# Designing a minibinder against FapR

How does a small protein hold on to a surface that is part exposed strand and part oily helix? The strand has backbone groups that need hydrogen-bond partners, the nonpolar side chains beside it need cover from water, and arginines line the rim. This is the problem posed by our site on FapR, a transcription factor from Bacillota.

The target sequence is: MRLSKRERQKKLQLALEHEPFLTDEEMARRYGVSIQTIRLDRMELGIPELRGRIKHMAEKNFDHVRSLYPEEVIGQVTELKLDHSAVSELEIREEHVFARHQIARGHHLFAQANSLAVAVVDAELVLTATASIRFVRPVKLGEKCVAKAKVTQVSPSRTQVDVQTYVMDETVFQGIFDVYRSKEDQ

The starting binder, 63 residues long, is: RVRIVIDVKRDSPDSYSAHITAYYGDDDDDDDDDDAHRYFWLAIVLAFDPPPQPFYSLVLEAR

Modelled complex:
């Protein structure tokens, strides 16, 4: 016997609270409707597709940046483990390059790396004390810079972060950042 | 009060290295903390925007 649309949508919403990773196929089988009916139900209920639900659950359980407002991070943080490691991605667009050569201006690569080194620190006040960096090769319009930060030393007032930036599998930027953190940990 | 020192060295036609040291002032009641960040970024832009000479230093100070 087929549930009404209202009854089906209520049950579907409750089911996803307990089994958030049900596929559209599984839900279609469970309620005896087409996959397209399930997709319409999800759209009406504001329920994202499976990939979006997995991402949301992961974000609830992961560390969050404390040291910067979201707009102060250059690029998008895709992995974060405070006082351990982080990854960010920055796609080089027209606003990042010299128009004549379409080569990225160096300060954008530095900003991605420096902001990530600050973001990985588990403190609210973090300032860059020193940086030793190398621009390994020019980066062009359209390339995606993946910065990988690794905390190498932690002390009460200082944290050392190694950042390596890649395009595909090629290193394009390297930096060692010593950052100053507040002793009050605020 | 912020003082930023940047030493830049060109390693090859396509690569260069730099060392940045930032000195942050003590508590002399400067209300303009946003200027420290702006000076840091200005120094970074100035240091890496034009093609560098084989070696140079840049010093910026805000008061």
């Amino acid at each position: 016997m087929r549930l009404s649309k209202r009854e089906r949508q209520k049950k579907l919403q409750l089911a996803l609270e307990h089994e958030p990773f049900l596929t559209d196929e599984e839900m279609a089988r469970r309620y005896g409707v087409s996959i397209q009916t399930i997709r319409l139900d999800r759209m009406e209920l504001g329920i994202p597709e499976l990939r979006g639900r997995i991402k949301h659950m992961a974000e609830k359980n992961f560390d969050h940046v404390r040291s910067l407002y979201p707009e102060e991070v250059i690029g998008q943080v895709t992995e974060l483990k405070l006082d351990h490691s982080a990854v960010s991605e920055l796609e080089i667009r027209e606003e990042h390059v010299f128009a004549r050569h379409q080569i990225a201006r160096g300060h954008h690569l530095f900003a991605q790396a420096n902001s990530l080194a600050v973001a990985v620190v588990d403190a609210e006040l973090v300032l860059t004390a020193t940086a030793s960096i190398r621009f390994v090769r020019p980066v062009k319009l359209g390339e995606k810079c993946v910065a990988k930060a690794k905390v190498t030393q932690v002390s009460p007032s200082r944290t050392q972060v190694d950042v390596q930036t890649y395009v595909m599998d090629e290193t394009v930027f390297q930096g060692i950042f010593d950052v100053y953190r507040s002793k009050e940990d605020q | 009060r912020v003082r930023i020192v940047i030493d830049v060295k060109r390693d090859s036609p396509d690569s260069y290295s730099a060392h940045i040291t930032a000195y942050y002032g003590d508590d002399d009641d400067d209300d303009d903390d946003d200027d420290a960040h702006r000076y840091f970024w200005l120094a970074i832009v100035l240091a890496f925007d034009p093609p560098p000479q084989p070696f140079y230093s840049l010093v910026l100070e805000a008061r």

All structures and binding outcomes here come from computation, and none has been measured.

The binder lays its second strand along target residues L127 to F135 and sets its helix against target H107, F110 and A111. Each trial mutates the template, meaning the best design so far, and is compared with it. Mutations always refer to the binder.

## Trial 1

In what direction, if any, do Y16→G and V45→Y move predicted binding? Downward, and the model cannot place the variant reliably.

In the template, strand residue Y16 pairs with the backbone of target F135 and leans on that residue, while helix residue V45 meets target H107. Glycine gives up the ring and loosens a strand, and tyrosine may crowd H107. Either could be responsible.

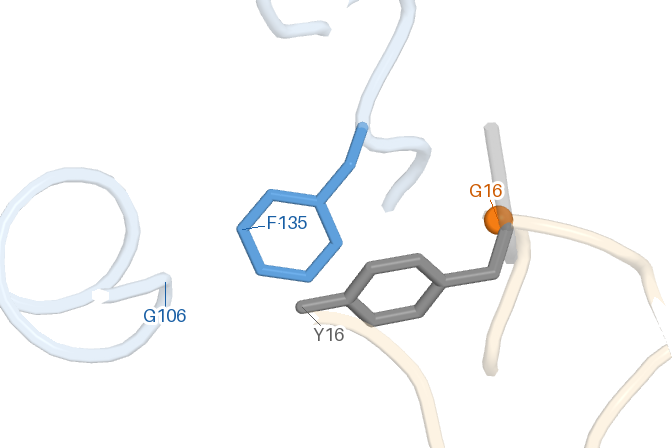
Y16→G beside target G106 and F135, with the old side chain in gray, the new residue in orange and the target in blue. Here and below, any dashes link polar atoms that lie close in one sampled model; the text follows the consensus of the predictions, so the two can differ.

## Trial 2

How does predicted affinity change with Y24→W and D49→S? It rises, and both mutations enter the template.

On the strand, W24 keeps the tyrosine's contact with target L127 and its hydrogen bond to the target T128 backbone. In the loop, S49 trades a salt bridge with target R105 for a hydrogen bond and leaves target F98, which binder P51 now reaches. Binder F48 gains a backbone bond to target G106. A broader ring or a better-seated helix end could explain the gain.

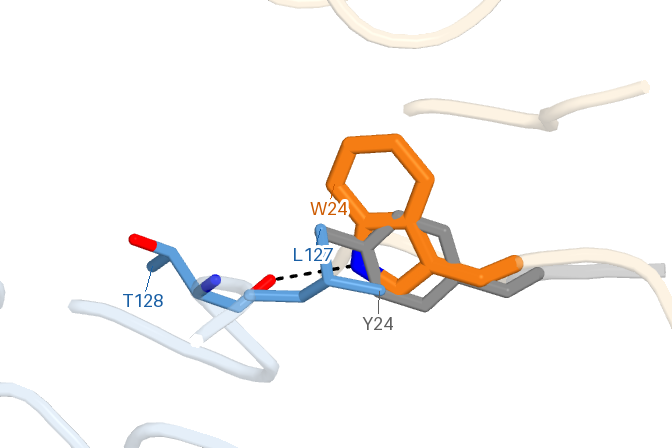
Y24→W near target L127 and T128, with the old binder laid onto the new pose.

## Trial 3

Is the binder predicted to be worse than the template after Y16→W and F48→L? No, it is expected to bind about the same, so the template stays.

W16 repeats the tyrosine's contacts with target F135. At the helix end, L48 gives up side-chain contact with target G106 and I133 but reaches target F110 and adds a backbone bond to H107. This looks like an even trade.

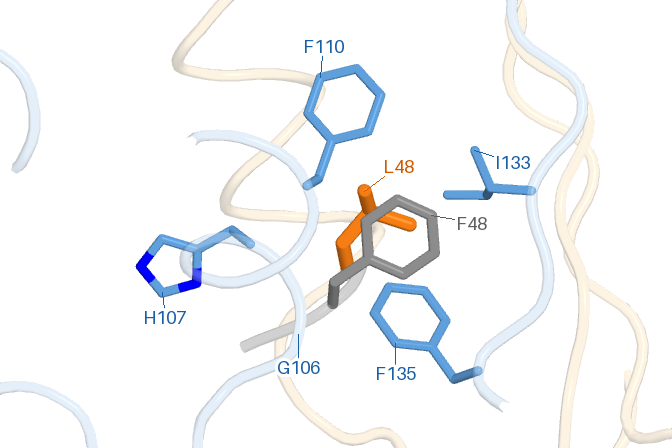
F48→L among target G106, H107, F110, I133 and F135.

## Trial 4

Which way do D14→Y, A22→W, W41→L and P51→I move predicted binding? Sharply downward, leaving no trustworthy complex to inspect.

Binder A22 pairs with the backbone of target A129, and tryptophan may be too bulky there. But the other mutations also alter residues at the interface: binder D14, W41 and P51 touch target P138, A111 and F98, respectively. The cause stays open.

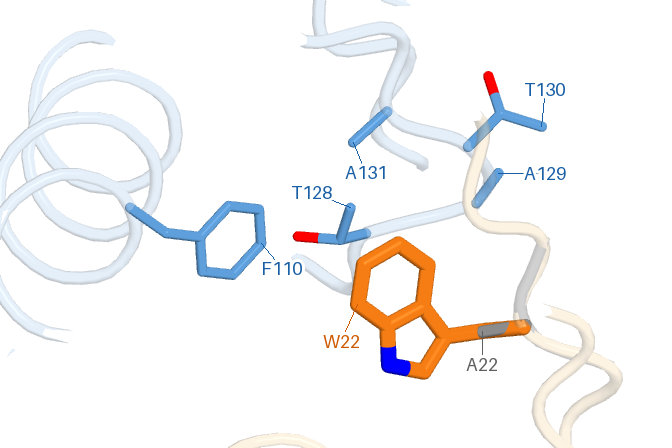
A22→W near target F110 and T128 through A131.

## Trial 5

What happens to predicted affinity with H19→Y and F48→Q? It falls steeply, and the binder's position becomes uncertain.

Strand residue H19 hydrogen-bonds to target S132 and the A131 backbone, bonds that a longer tyrosine may not reproduce. Binder F48 covers target I133 and F135. Burying glutamine's polar amide against those nonpolar residues is plausibly costly.

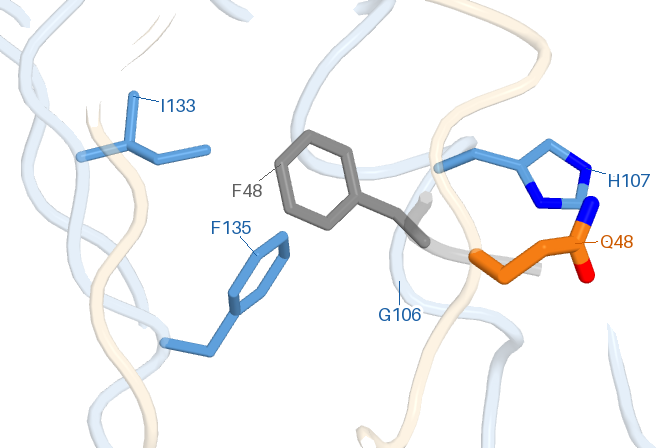
F48→Q among target G106, H107, I133 and F135.

## Trial 6

Do H19→N, I20→V, H37→I and L60→F make a worse predicted binder? No, it is about level, and the template stays.

N19 keeps the bond to target S132 but loses the one to A131. The shorter V20 retains its backbone pairing while losing side-chain contact with target A131 and I133. Helix residue I37 meets target L127 as histidine does, and F60, on the third strand, only grazes target I54. Small losses seem tolerable with the strand still paired.

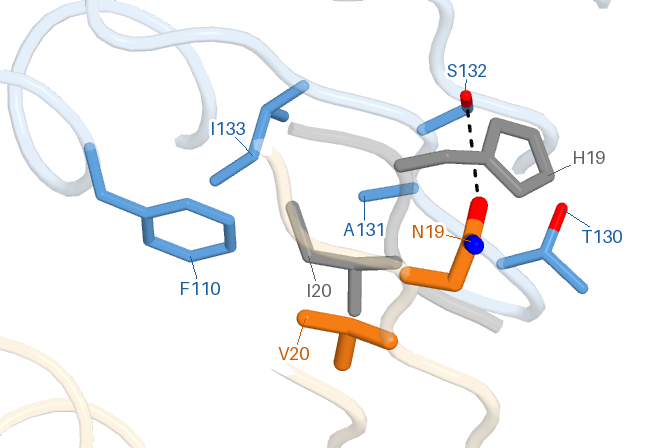
I20→V and H19→N near target F110 and T130 through I133.

## Trial 7

In what direction do H19→N, D33→I and F48→L move predicted binding? Upward, and all three join the template.

N19 and L48 behave as in trials 6 and 3. The newcomer is helix residue I33, which replaces an aspartate lacking steady contact and settles against target L127. Covering that leucine with a nonpolar side chain is a likely source of the gain, though this mutation is not tested alone.

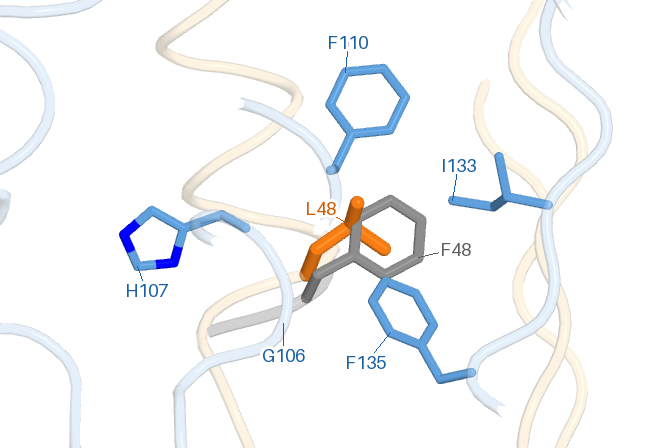
F48→L with target G106, H107, F110, I133 and F135.

## Trial 8

How does predicted affinity respond to I20→M, R38→Q, I44→R and L46→A? It drops a long way, with no dependable binding arrangement.

Helix residues R38 and L46 have no steady target contact in the template. Binder I20 and I44, however, both touch target F110, from strand and helix respectively. Methionine changes the shape of that cluster and arginine brings charge into it, which makes arginine the stronger suspect.

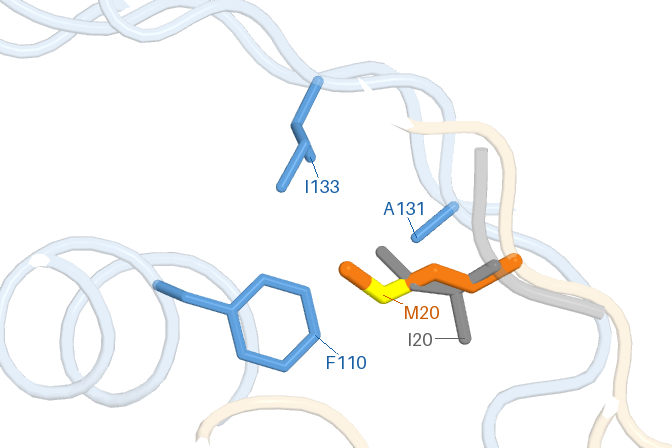
I20→M beside target F110, A131 and I133.

## Trial 9

Is the binder predicted to be worse after A18→T, L48→R and S49→F? Yes, much worse, and the model cannot dock it with confidence.

Strand residue A18 sits against target I133, where a branched threonine may not fit. Arginine puts charge where binder L48 meets target H107, F110 and F135. Phenylalanine removes the hydroxyl that binder S49 offers target R105. Any of these could contribute.

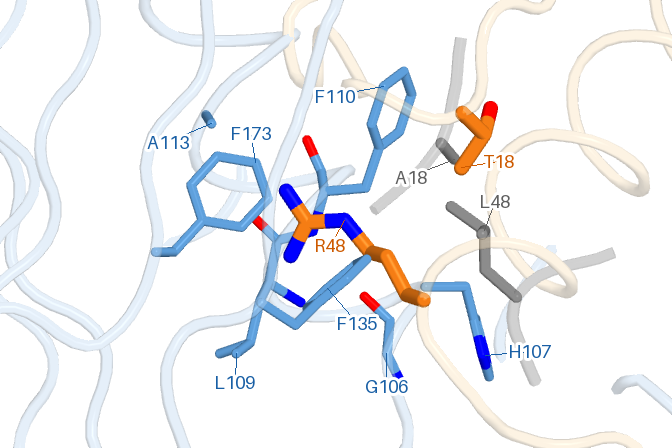
L48→R and A18→T near target H107, F110 and F135, with the variant laid onto the template's pose.

## Trial 10

Where do S15→L and I44→F take predicted binding? Far downward, with the complex too uncertain to read.

Strand residue S15 hydrogen-bonds to target R134 and touches V136, and leucine's side chain cannot make such a bond. Binder I44 lies against target H107 and F110. Phenylalanine is nonpolar too, so if this position is responsible, shape probably matters as well as polarity.

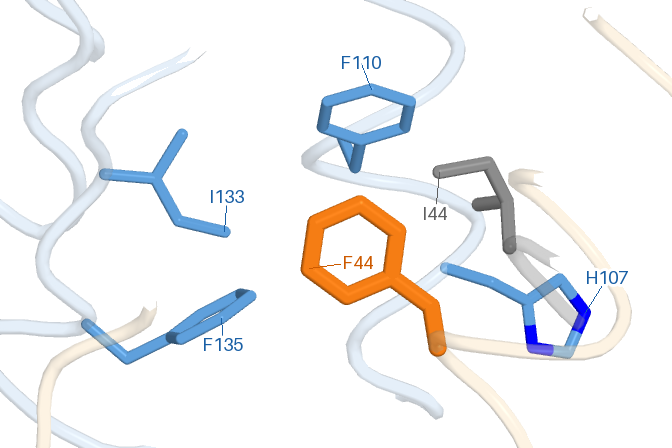
I44→F among target H107, F110, I133 and F135.

## Trial 11

What do Y16→W, P50→E, P54→G and V59→I do to predicted affinity? It rises greatly, and all four are carried forward.

W16 preserves the contacts with target F135, while G54 and I59 make no steady target contact. Loop residue E50 rests against target F98, which the proline only brushes, and binder P51 leaves it. Binder S49 gains a backbone bond to target G106 and leaves H107, and binder L48 shifts from target F135 to I133. Removing two rigid prolines may let the loop settle, but no single mutation can take the credit.

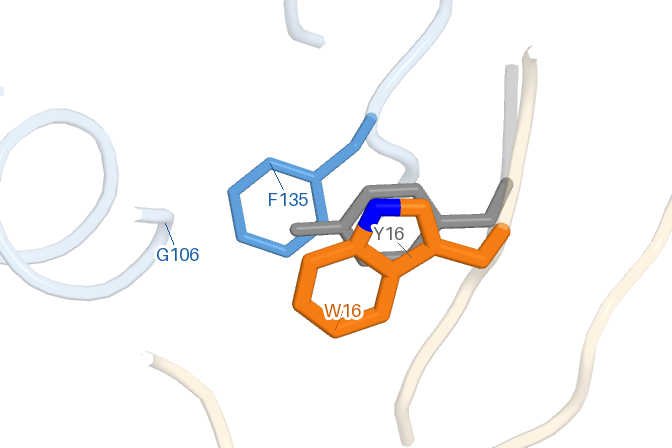
Y16→W beside target G106 and F135.

## Trial 12

Do S15→N, W41→F and V45→A leave a worse predicted binder? Yes, it is expected to bind worse.

N15 adds hydrogen bonds to target R134 and V136, and A45 still touches target H107. But F41 loses the tryptophan's contacts with target V65, F110 and A111, merely skimming N114. The binder shifts, breaking its D11 salt bridge to target R134 and loosening its L48 from target H107 and I133. The new bonds apparently cannot offset this.

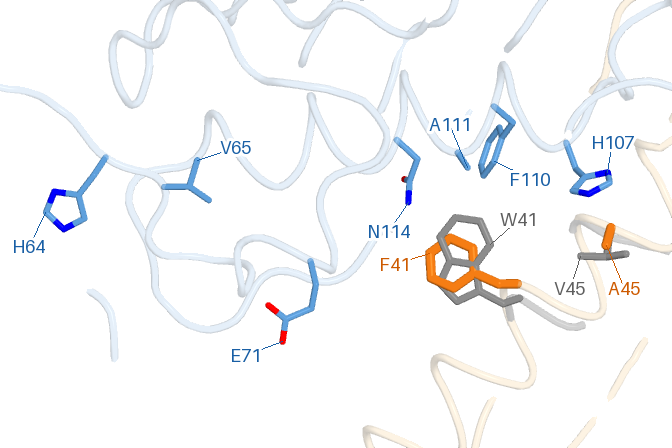
W41→F and V45→A near target V65, H107, F110, A111 and N114.

## Trial 13

In what direction do R38→W, F40→I and L60→K move predicted binding? Steeply downward, and no reliable complex emerges.

Binder R38 lies near target R66, so tryptophan removes a likely repulsion but adds bulk. Helix residue F40 meets target F110, an aromatic pairing that isoleucine cannot copy. Binder L60 has no steady target contact, though lysine there might unsettle the binder's own fold.

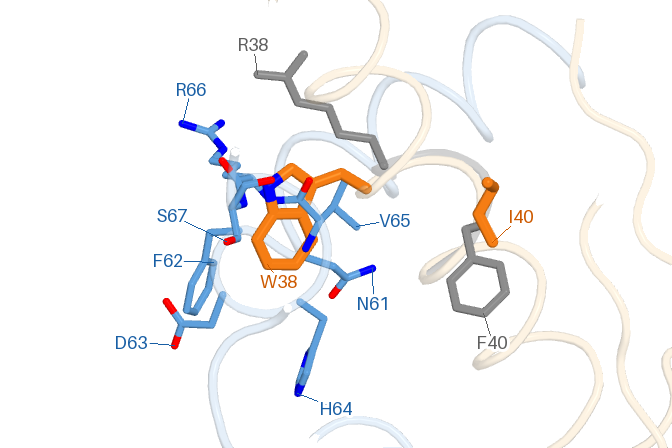
R38→W and F40→I with target N61 through S67, the variant laid onto the template's pose.

## Trial 14

How does predicted affinity change with R38→Q and L42→M? It holds steady, and neither mutation is kept.

Q38 removes the positive charge near target R66 and lightly touches target Y69. Helix position 42 lacks steady target contact with either side chain. The repulsion seems to cost little, and R38→Q now looks an unlikely cause of the drop in trial 8.

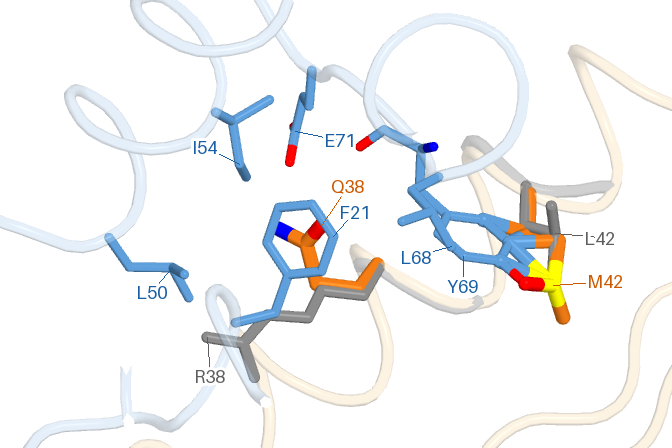
R38→Q and L42→M with target L68, Y69 and E71, the old binder laid onto the new pose.

## Trial 15

Is the binder predicted to be worse after S15→Q, W24→I, W41→P and L42→I? Yes, far worse, with no convincing placement.

Glutamine lengthens the binder side chain beside target V136, and isoleucine removes the ring that spans target L127 and Y180. Proline replaces a ring lying on target F110 and A111 and, lacking a backbone NH, probably disrupts the helix. Binder position 42 has no steady contact to lose.

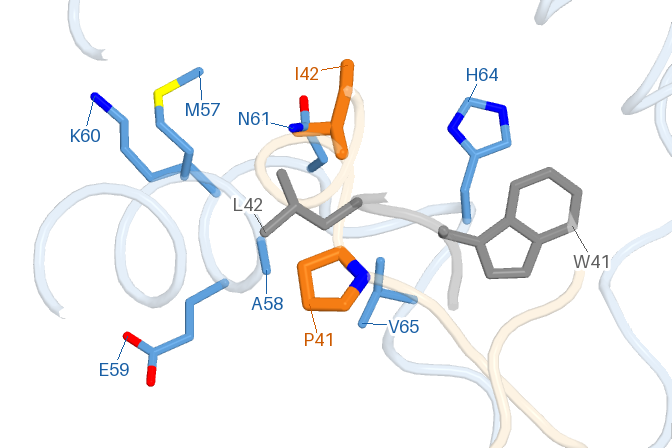
W41→P and L42→I with target M57 through N61, H64 and V65, the variant laid onto the template's pose.

## Trial 16

Which way, if any, do D14→L, W24→Y, D34→A and W41→Q move predicted binding? Neither way; it stays about level, and the template stands.

L14 still touches target P138, Y24 keeps the contacts with target L127, T128 and Y180, and position 34 stays clear of the target. The binder shifts, and Q41 loses all the tryptophan's steady contacts. W41 thus appears dispensable in this combination, which cautions against blaming its loss alone for earlier drops.

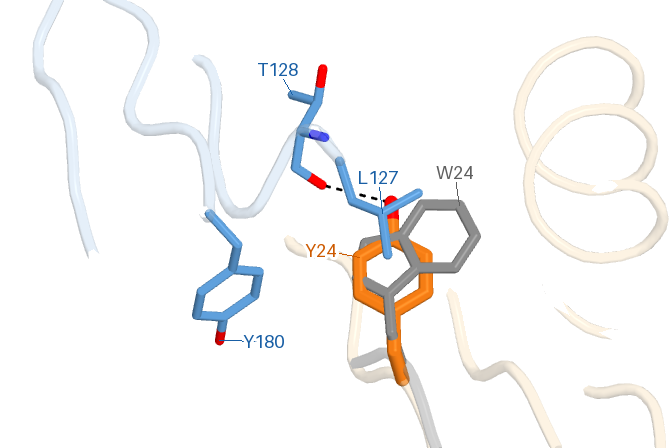
W24→Y beside target L127, T128 and Y180.

## Trial 17

What happens to predicted affinity with V2→L, D28→L and D32→A? It rises, and this variant becomes the template.

L2, on the first strand, and A32, in the helix, make no steady target contact, and loop residue L28 only brushes target L125. The contacts do little to explain the gain. Thinning a run of mutually repelling aspartates may steady the binder itself.

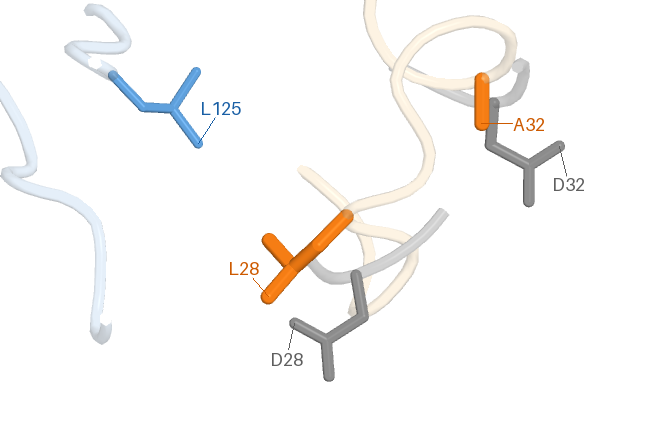
D28→L and D32→A with target L125.

## Trial 18

Do A18→L, N19→H and W41→K make a worse predicted binder? Yes, a much worse one.

L18 keeps its pairing with target I133 and also reaches F135, while H19 still bonds to target S132. K41 leaves target F110 and A111 for H107. Binder F40 and L48 gain contacts and S15 bonds to the target F135 backbone, but binder S15, W16 and S17 lose touch with target V136, G106 and R134, respectively. Leucine may be crowding the strand, or lysine may suit the helix face poorly.

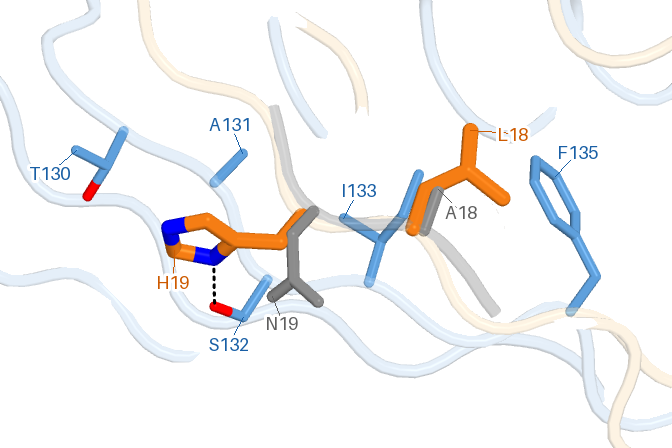
A18→L and N19→H along target T130 through I133 and F135.

## What FapR asks of a binder

The best design comes from trial 17 and is predicted to bind far better than the start, with a confidently modelled interface.

Its sequence is: RLRIVIDVKRDSPDSWSANITAYWGDDLDDDAIDDAHRYFWLAIVLALSEPPQGFYSLILEAR

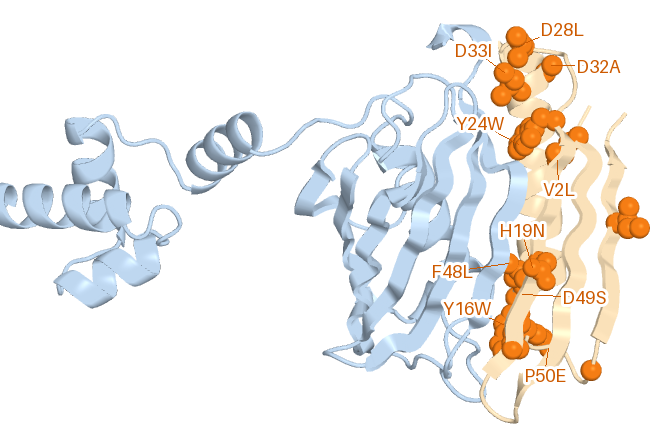
The final complex, with the target pale blue, the binder pale orange and side chains that differ from the start as orange spheres.

The predictions favor a binder strand whose positions 16, 18, 20 and 22 pair with the backbone of target F135, I133, A131 and A129. The best designs have aromatic rings at 16 and 24, alanine at 18 and 22, isoleucine at 20, and asparagine at 19 to bond with target S132. At the rim, binder D11 meets target R134.

On the binder helix, they favor nonpolar F40, I44 and L48 around target H107 and F110, with phenylalanine also workable at 48 and more latitude at 41. Gains accompany a nonpolar residue at 33, near target L125 and L127, fewer aspartates around it, and a loop with serine at 49 and fewer prolines.

The predictions disfavor charged or polar side chains at binder 44 and 48, extra bulk at 18, 22 and 44, glycine at 16 and proline at 41. Since every trial combines mutations, each of these preferences remains an inference.